# A minibinder against Aphanomyces Aste57867_18108

The binder covered a mostly helical surface of Aste57867_18108, a protein from Aphanomyces. Arginines and lysines make much of this surface positively charged, with nonpolar side chains exposed among them.

Target sequence: MPPTAPTAAASKKTIEESFRGESTRRAYNTYQKQFEAFLQAHKGGIAPEAAGTEDCTDFFHDLYTRGKKARTIDLAKSALVALFNSKSIKPNPAQDAIARQYIVGLQKFNKKNNID

Starting minibinder, 93 residues: SEEEEKEEKRRKLIKRAKKIIKDAEKLLAKLIAKLENGEGDFKDDIEDFEVDKVYFLRDYDKAGIESEELKELMALMNALAAQIEVVEKLQAQ

Structure prediction before any mutation:
């Protein structure tokens, strides 16, 4: 018995919304790959499944020292949240209070110094 | 008024989209030049374009504004993204 085919063509609005989701997915993939490379280079090549909150904040700090803007680092945090969710990691290391506090602190520091 | 606020949001989104597009056109020209001369590293610029596009699309969706001009600018932005991706892949060959 062949699988059931999709029943309806997507509306124009649904296709447009899928396109915006694709843009987000591409951006998330960029920072997820950078995180994996960071773990390889600086954390002994541990898999993302083994990463903790400190590994996340070390990665965010690495982005900061390489000159990335605060909103870019905030997007990177969202990308890591999605990564850990996709692997069913609980609690999510990128959603920990310490990781959130680091992002908030970075945003306040940049605002005070007119960076970003 | 509510109509004036929507018109202001529309104008700001249009201006922002045009800036993103202009920067993307410059980036694409640099990437094409790199295919010819082998010089330059534009990875950060590509990332900046990706980030700008993500936030623009989120803000546009949130605003709930209908504008044919914005739809045309979004189509151009997406076409530039596709062209940048193609040129980037050619660099890898």
């Amino acid at each position: 018995m062949p699988p059931t085919a999709p029943t309806a063509a997507a509306s124009k609005k649904t296709i447009e919304e899928s396109f915006r989701g694709e843009s987000t997915r591409r951006a998330y993939n960029t920072y997820q790959k950078q995180f994996e490379a960071f773990l390889q280079a600086h954390k002994g090549g541990i898999a993302p499944e083994a990463a903790g909150t400190e590994d996340c904040t070390d990665f965010f700090h690495d982005l900061y020292t390489r000159g990335k803007k605060a909103r870019t680092i905030d997007l990177a945090k969202s990308a890591l949240v999605a990564l850990f969710n996709s692997k069913s990691i609980k609690p999510n290391p990128a959603q920990d209070a310490i990781a959130r506090q680091y992002i908030v602190g970075l945003q306040k520091f940049n605002k005070k110094n007119n960076i970003d | 008024s509510e109509e004036e606020e929507k018109e202001e949001k529309r104008r700001k989104l249009i201006k922002r989209a045009k800036k993103i597009i202009k920067d993307a056109e410059k980036l694409l020209a640099k990437l094409i030049a790199k295919l010819e001369n082998g010089e330059g590293d534009f990875k950060d610029d590509i990332e900046d374009f990706e980030v700008d596009k993500v936030y623009f699309l989120r803000d546009y969706d949130k605003a709930g504004i209908e504008s044919e001009e914005l739809k045309e600018l979004m189509a151009l932005m997406n076409a530039l993204a596709a062209q940048i991706e193609v040129v980037e892949k050619l660099q890898a060959q």

The binder's second helix supplied most of the starting interface, running from target K68 past Y31 and L75 to R20. Its third helix met target F19 and R26. All structures and binding outcomes here are computed predictions, with no experimental measurement behind them. Each candidate carried one or more swaps and was compared with the incumbent, the best design up to that point, from which it was made.

## The second helix and its neighbours

The first candidate changed E to S at position 47, and the modelled interface deteriorated sharply. Binder E47 had rested against target T30, hydrogen-bonded to Q34 and formed a salt bridge with K68. With serine, the binder could not be placed reliably. A short, neutral side chain probably left those partners unserved, with nothing else in this design to take over.

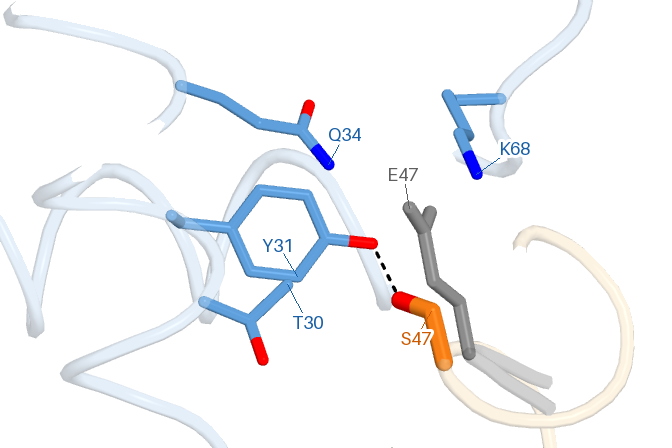
E to S at position 47, with the old side chain in gray, the new one in orange, and target T30, Y31, Q34 and K68 in blue. These views use one predicted model apiece and draw its polar contacts as dashes; the text goes by what most predictions agree on, which may be fewer bonds.

Swapping Y to R at position 55 left the modelled interface about level. The tyrosine had lain against target R71 and L75 and hydrogen-bonded to the R71 backbone. Arginine still leaned on R71 and found a salt bridge with target D74, apparently an even trade. The tyrosine stayed.

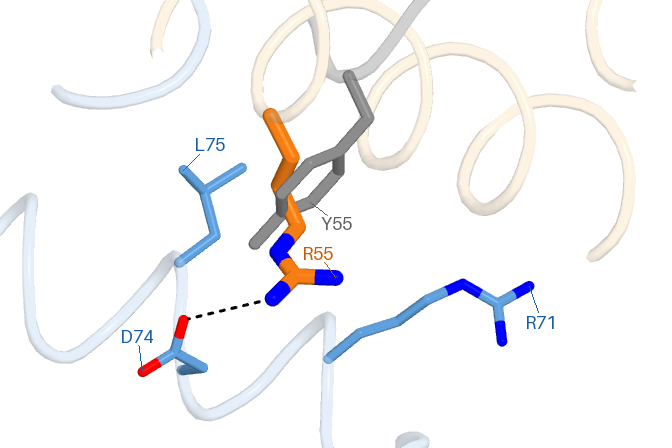
Y to R at position 55, beside target R71, D74 and L75.

The next candidate combined V to I at position 51, K to L at 53, N to F at 78 and E to A at 85. The modelled interface deteriorated severely, leaving no dependable bound arrangement. Binder V51 had nestled among target Y31, T72 and L75, while binder K53 had hydrogen-bonded to target S23. On the third helix, N78 had touched target F19 and E85 had paired with target R26. Added bulk or lost polar contacts could have been responsible.

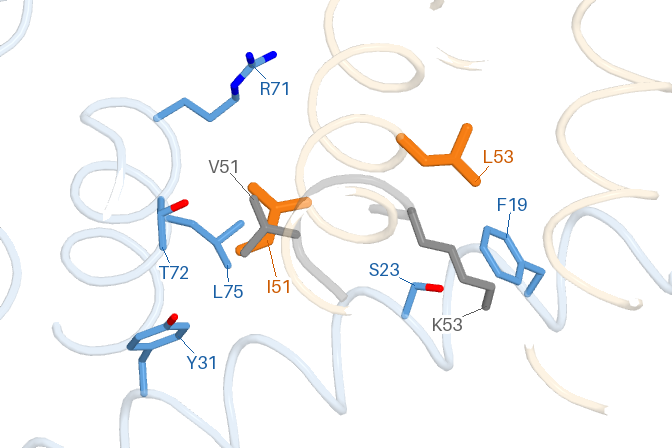
V to I at position 51 and K to L at 53, among target F19, S23, Y31, R71, T72 and L75.

With R to L at position 58, the modelled interface was essentially unchanged. Arginine had only grazed target T24, Y28 and L75, and leucine merely brushed T24, suggesting that neither contributed much. The starting design remained the incumbent.

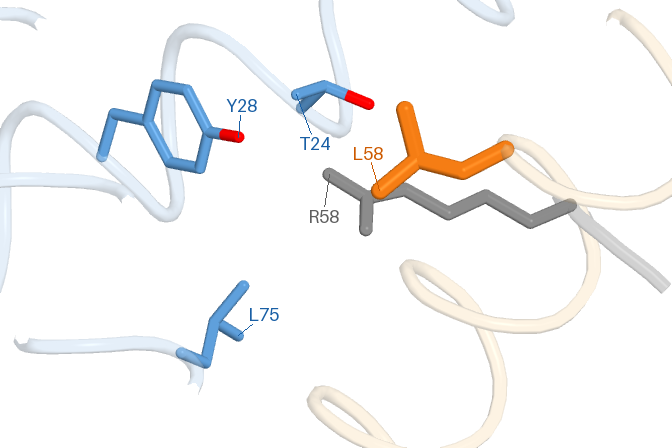
R to L at position 58, near target T24, Y28 and L75.

Changing E to Q at position 50 together with N to S at 78 improved the modelled interface. Binder E50 had hydrogen-bonded to target T30, whereas the similarly sized but neutral glutamine lay against target R26. Serine kept asparagine's contact with target F19, and binder V54 gained one with target L75. The helices may have settled more snugly, though neither swap could be credited alone. This candidate became the incumbent.

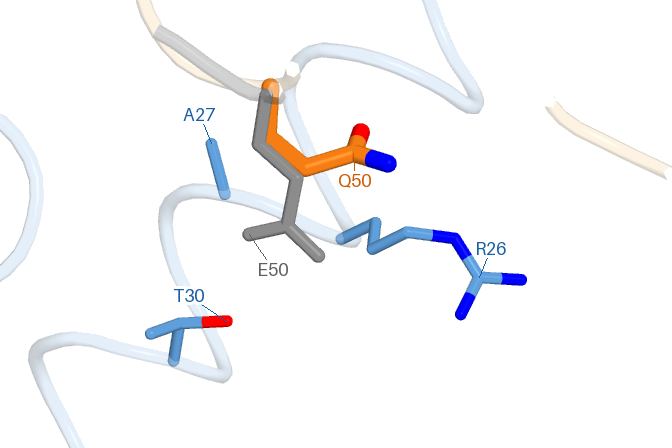
E to Q at position 50, with target R26, A27 and T30.

## The target surface from K12 to S23

A lone swap of K to V at position 71, in the third helix, improved the modelled interface greatly. The lysine had held its positive charge close to target K12. Valine instead made close contact with target K12, I15 and E16, so the likely benefit was relief of repulsion plus a compact nonpolar surface against I15 and its neighbours' carbon chains. Elsewhere, binder F56 reached target F19 and binder Y60 hydrogen-bonded to target E16, although binder K53 lost its hydrogen bond to target S23. The swap was carried forward.

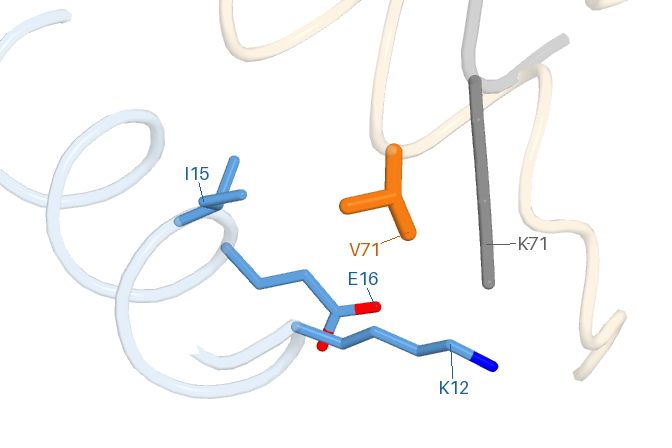
K to V at position 71, facing target K12, I15 and E16.

Pairing K to E at position 43 with K to V at 53 made no appreciable difference to the modelled interface. Neither residue at binder position 43 held a lasting contact. Binder K53 had touched target F19 and S23, and valine kept only F19, so the long charged side chain seemed dispensable. The pair was not adopted.

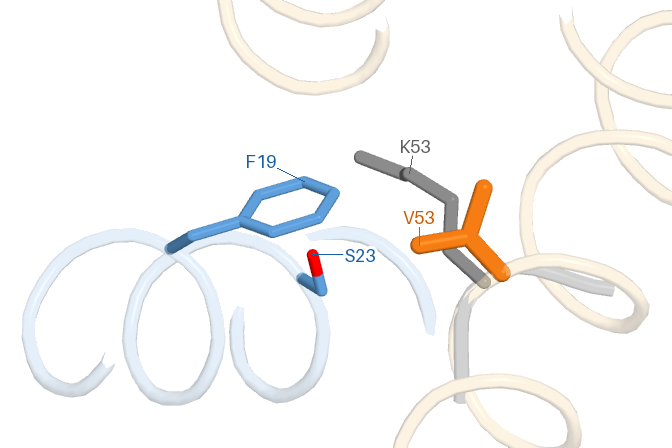
K to V at position 53, next to target F19 and S23.

## The binder's loop and flanking helices

The modelled interface also held steady after E to D at position 66. This loop residue had no persistent target partner at either length, and the charge was preserved. Binder E47 lost a hydrogen bond to target Y31 at no evident cost, and the incumbent stood.

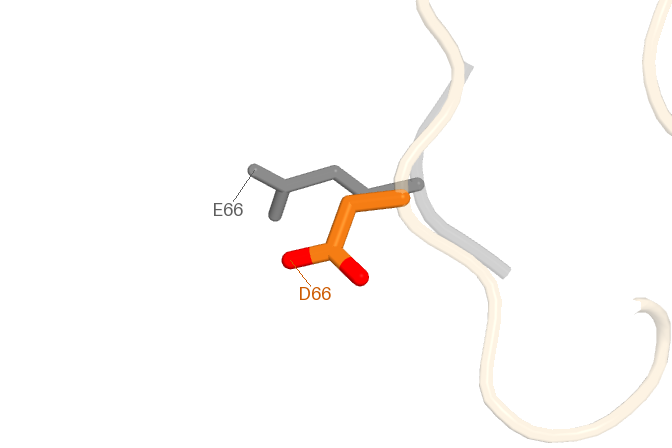
E to D at position 66, with no target residue near enough to draw.

Another candidate carried E to D at position 47, L to I at 57, R to T at 58 and M to S at 74. The modelled interface deteriorated drastically, and no trustworthy placement emerged. In the incumbent, E47 had engaged target T30, Y31, Q34 and K68, L57 had covered target F19 and R20, and M74 had lain against target E16 and F19. Binder R58 had been peripheral. Shortening or reshaping these side chains plausibly loosened several patches at once, but their separate effects were unresolved.

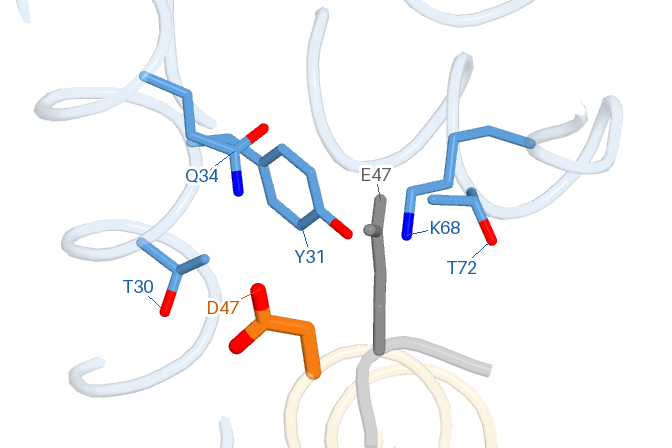
E to D at position 47, with target T30, Y31, Q34, K68 and T72.

## The third helix and the interface rim

When K to A at position 12 accompanied A to L at 75, the modelled interface deteriorated. Binder position 12, in the first helix, had no stable target contact before or after. Binder A75 had skimmed target I15, and the larger leucine reached target F19. Meanwhile binder K53 lost F19, and binder Q50 lost its packing against target R26 and A27. The extra bulk may have disturbed the existing fit, and both swaps were dropped.

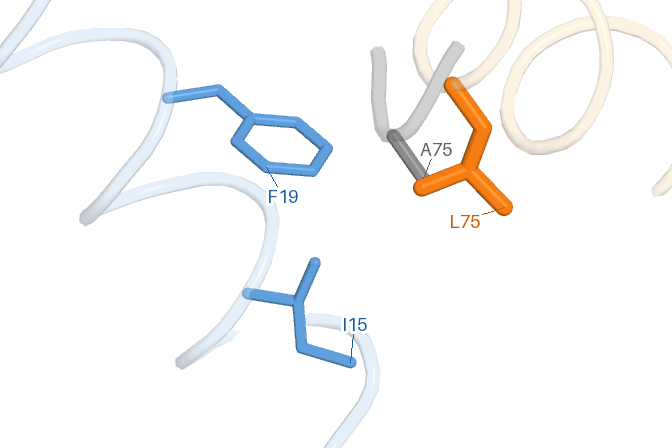
A to L at position 75, near target I15 and F19.

The swaps R to Y at position 58, D to L at 59, E to D at 85 and E to Y at 88 together caused a steep deterioration of the modelled interface. None of the new residues at 58, 59 or 88 engaged the target consistently. Binder E85 and E88 had formed salt bridges with target R25 and R26 respectively, whereas D85 paired only with R26. Farther away, binder D44 lost target K68, and binder Y55 lost target L75 and its hydrogen bond to the target R71 backbone. Removing acidic groups opposite a basic surface may have helped shift the binder. The candidate was discarded.

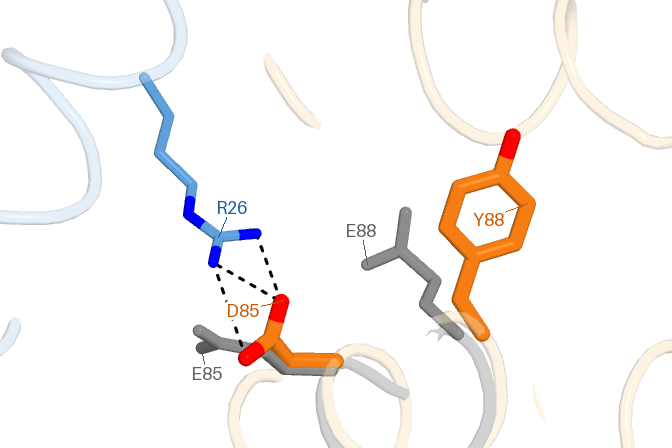
E to D at position 85 and E to Y at 88 beside target R26, with the old binder superimposed on the new pose.

Changing L to E at position 76 neither improved nor harmed the modelled interface noticeably. Neither side chain maintained a target contact, so the added charge apparently had no partner. The incumbent was retained.

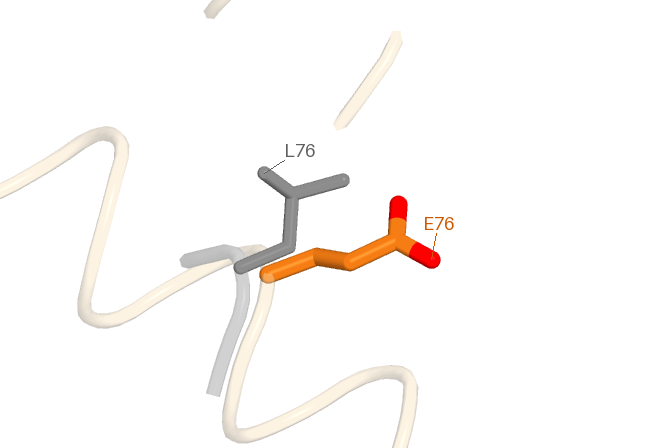
L to E at position 76, with no target residue in drawing range.

With E to D at position 68 and A to L at 75, the modelled interface deteriorated. Binder E68 had rested on target K12, and aspartate formed a salt bridge with it. Leucine only brushed target I15, as alanine had, while binder V71 lost I15, binder F56 lost target F19 and binder Q50 lost target A27. Both candidates containing this leucine were thus rejected, which cast suspicion on it, although it was never tested alone.

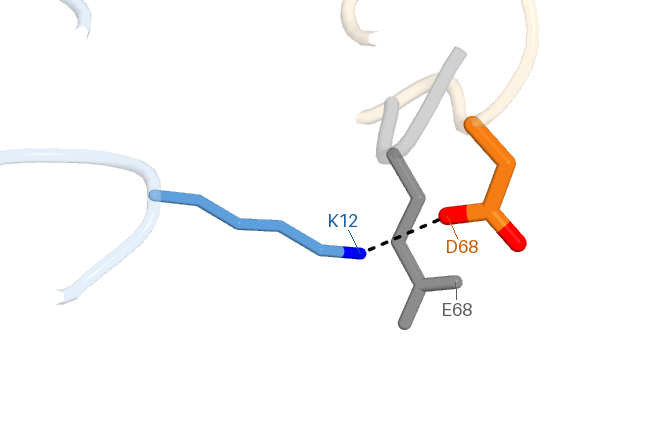
E to D at position 68, beside target K12.

## The target surface around Q34, K68 and R26

On its own, K to E at position 43 left the modelled interface much as it was. Neither side chain settled against the target, which probably explained the indifference to charge reversal. The incumbent did not change.

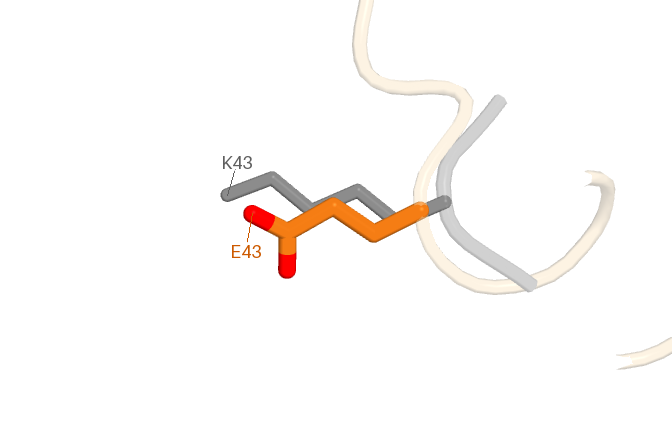
K to E at position 43, with no target residue close enough to show.

A candidate joining F to Y at position 42, K to E at 43, E to G at 47 and K to V at 53 improved the modelled interface and became the incumbent. Binder Y42, in a loop, made no sustained target contact, like the phenylalanine before it, and V53 kept target F19 but not S23. Glycine gave up the hydrogen bonds and salt bridge of binder E47, only grazing target T30 and Y31. However, binder E43 now lay against target Q34, binder D44 and D48 gained salt bridges with target R66 and K68 respectively, and binder V51 regained target T72.

Neighbouring acids therefore seemed to take over the role of E47, which could explain why its removal was tolerated here but not in the serine or aspartate candidates. The swaps at 43 and 53 had been neutral together, so the gain presumably needed G47, Y42 or both, perhaps in concert with them.

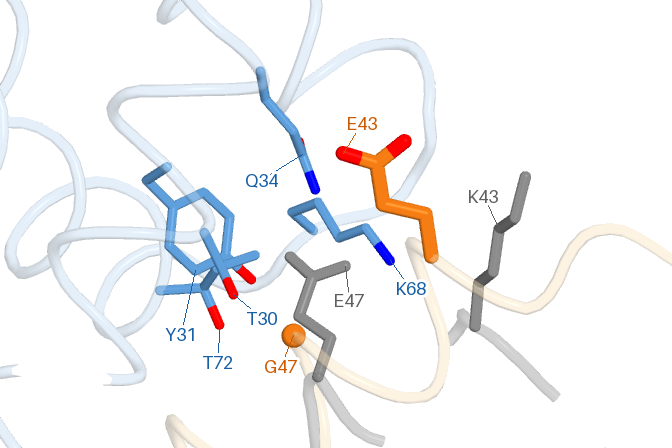
E to G at position 47 and K to E at 43, with target T30, Y31, Q34, K68 and T72.

After Q to K at position 50 and E to F at 85, the modelled interface deteriorated heavily. Lysine preserved the contact with target A27 and the hydrogen bond to T30 that glutamine made in the incumbent, but lost target R26. Phenylalanine still touched R26 but could not replace glutamate's salt bridges to target R25 and R26. Adding a positive charge and removing a negative one near these arginines was probably unfavourable, and the pair was not kept.

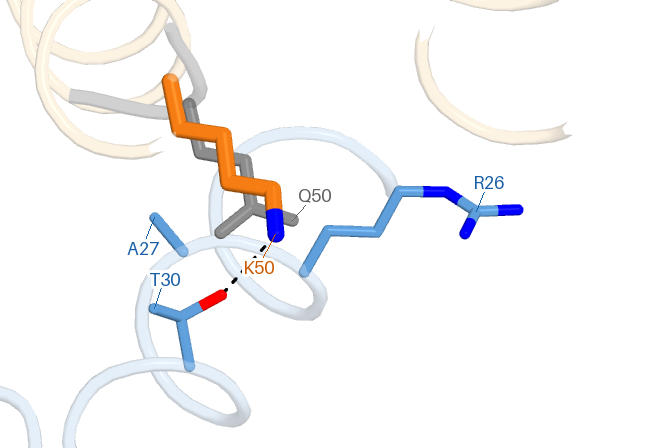
Q to K at position 50, facing target R26, A27 and T30.

## The whole interface

The best design overall differed from the start by Y42, E43, G47, Q50, V53, V71 and S78. Its modelled interface was greatly improved and was predicted with confidence.

Final sequence: SEEEEKEEKRRKLIKRAKKIIKDAEKLLAKLIAKLENGEGDYEDDIGDFQVDVVYFLRDYDKAGIESEELVELMALMSALAAQIEVVEKLQAQ

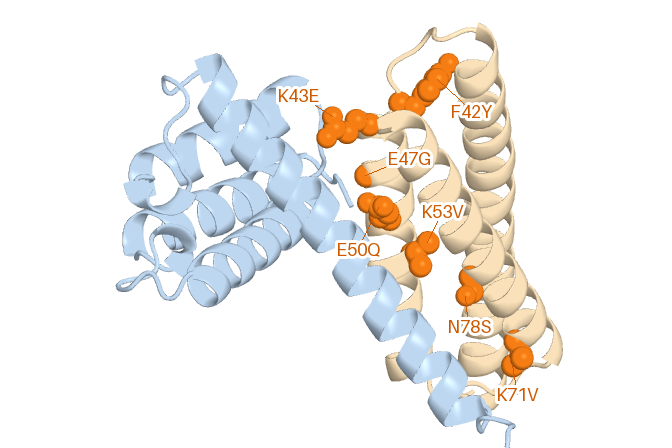
The final complex, with the target in pale blue, the binder in pale orange and side chains that differ from the start as orange spheres.

The predictions favoured a nonpolar centre bordered by acids. In the centre, binder V51, V54 and Y55 gathered around target L75, while binder V53, L57, M77 and the small S78 surrounded target F19. At the border, binder D44 and D48 served the target's R66 and K68 patch, D52 paired with target R71, D61 with target R20, and E85 with target R25 and R26. Neutral Q50 fitted beside target R26, A27 and T30. Several of these positions were never varied, so their roles rested on modelled contacts alone.

The clearest single preference was for a compact nonpolar residue at binder position 71, in place of a positive charge next to target K12. Position 47 suited glutamate, or glycine in a design where nearby acids engaged target Q34 and K68. On the less certain evidence of combined swaps, the predictions argued against bulk at binder position 75, against lysine at 50 and against giving up the glutamate at 85.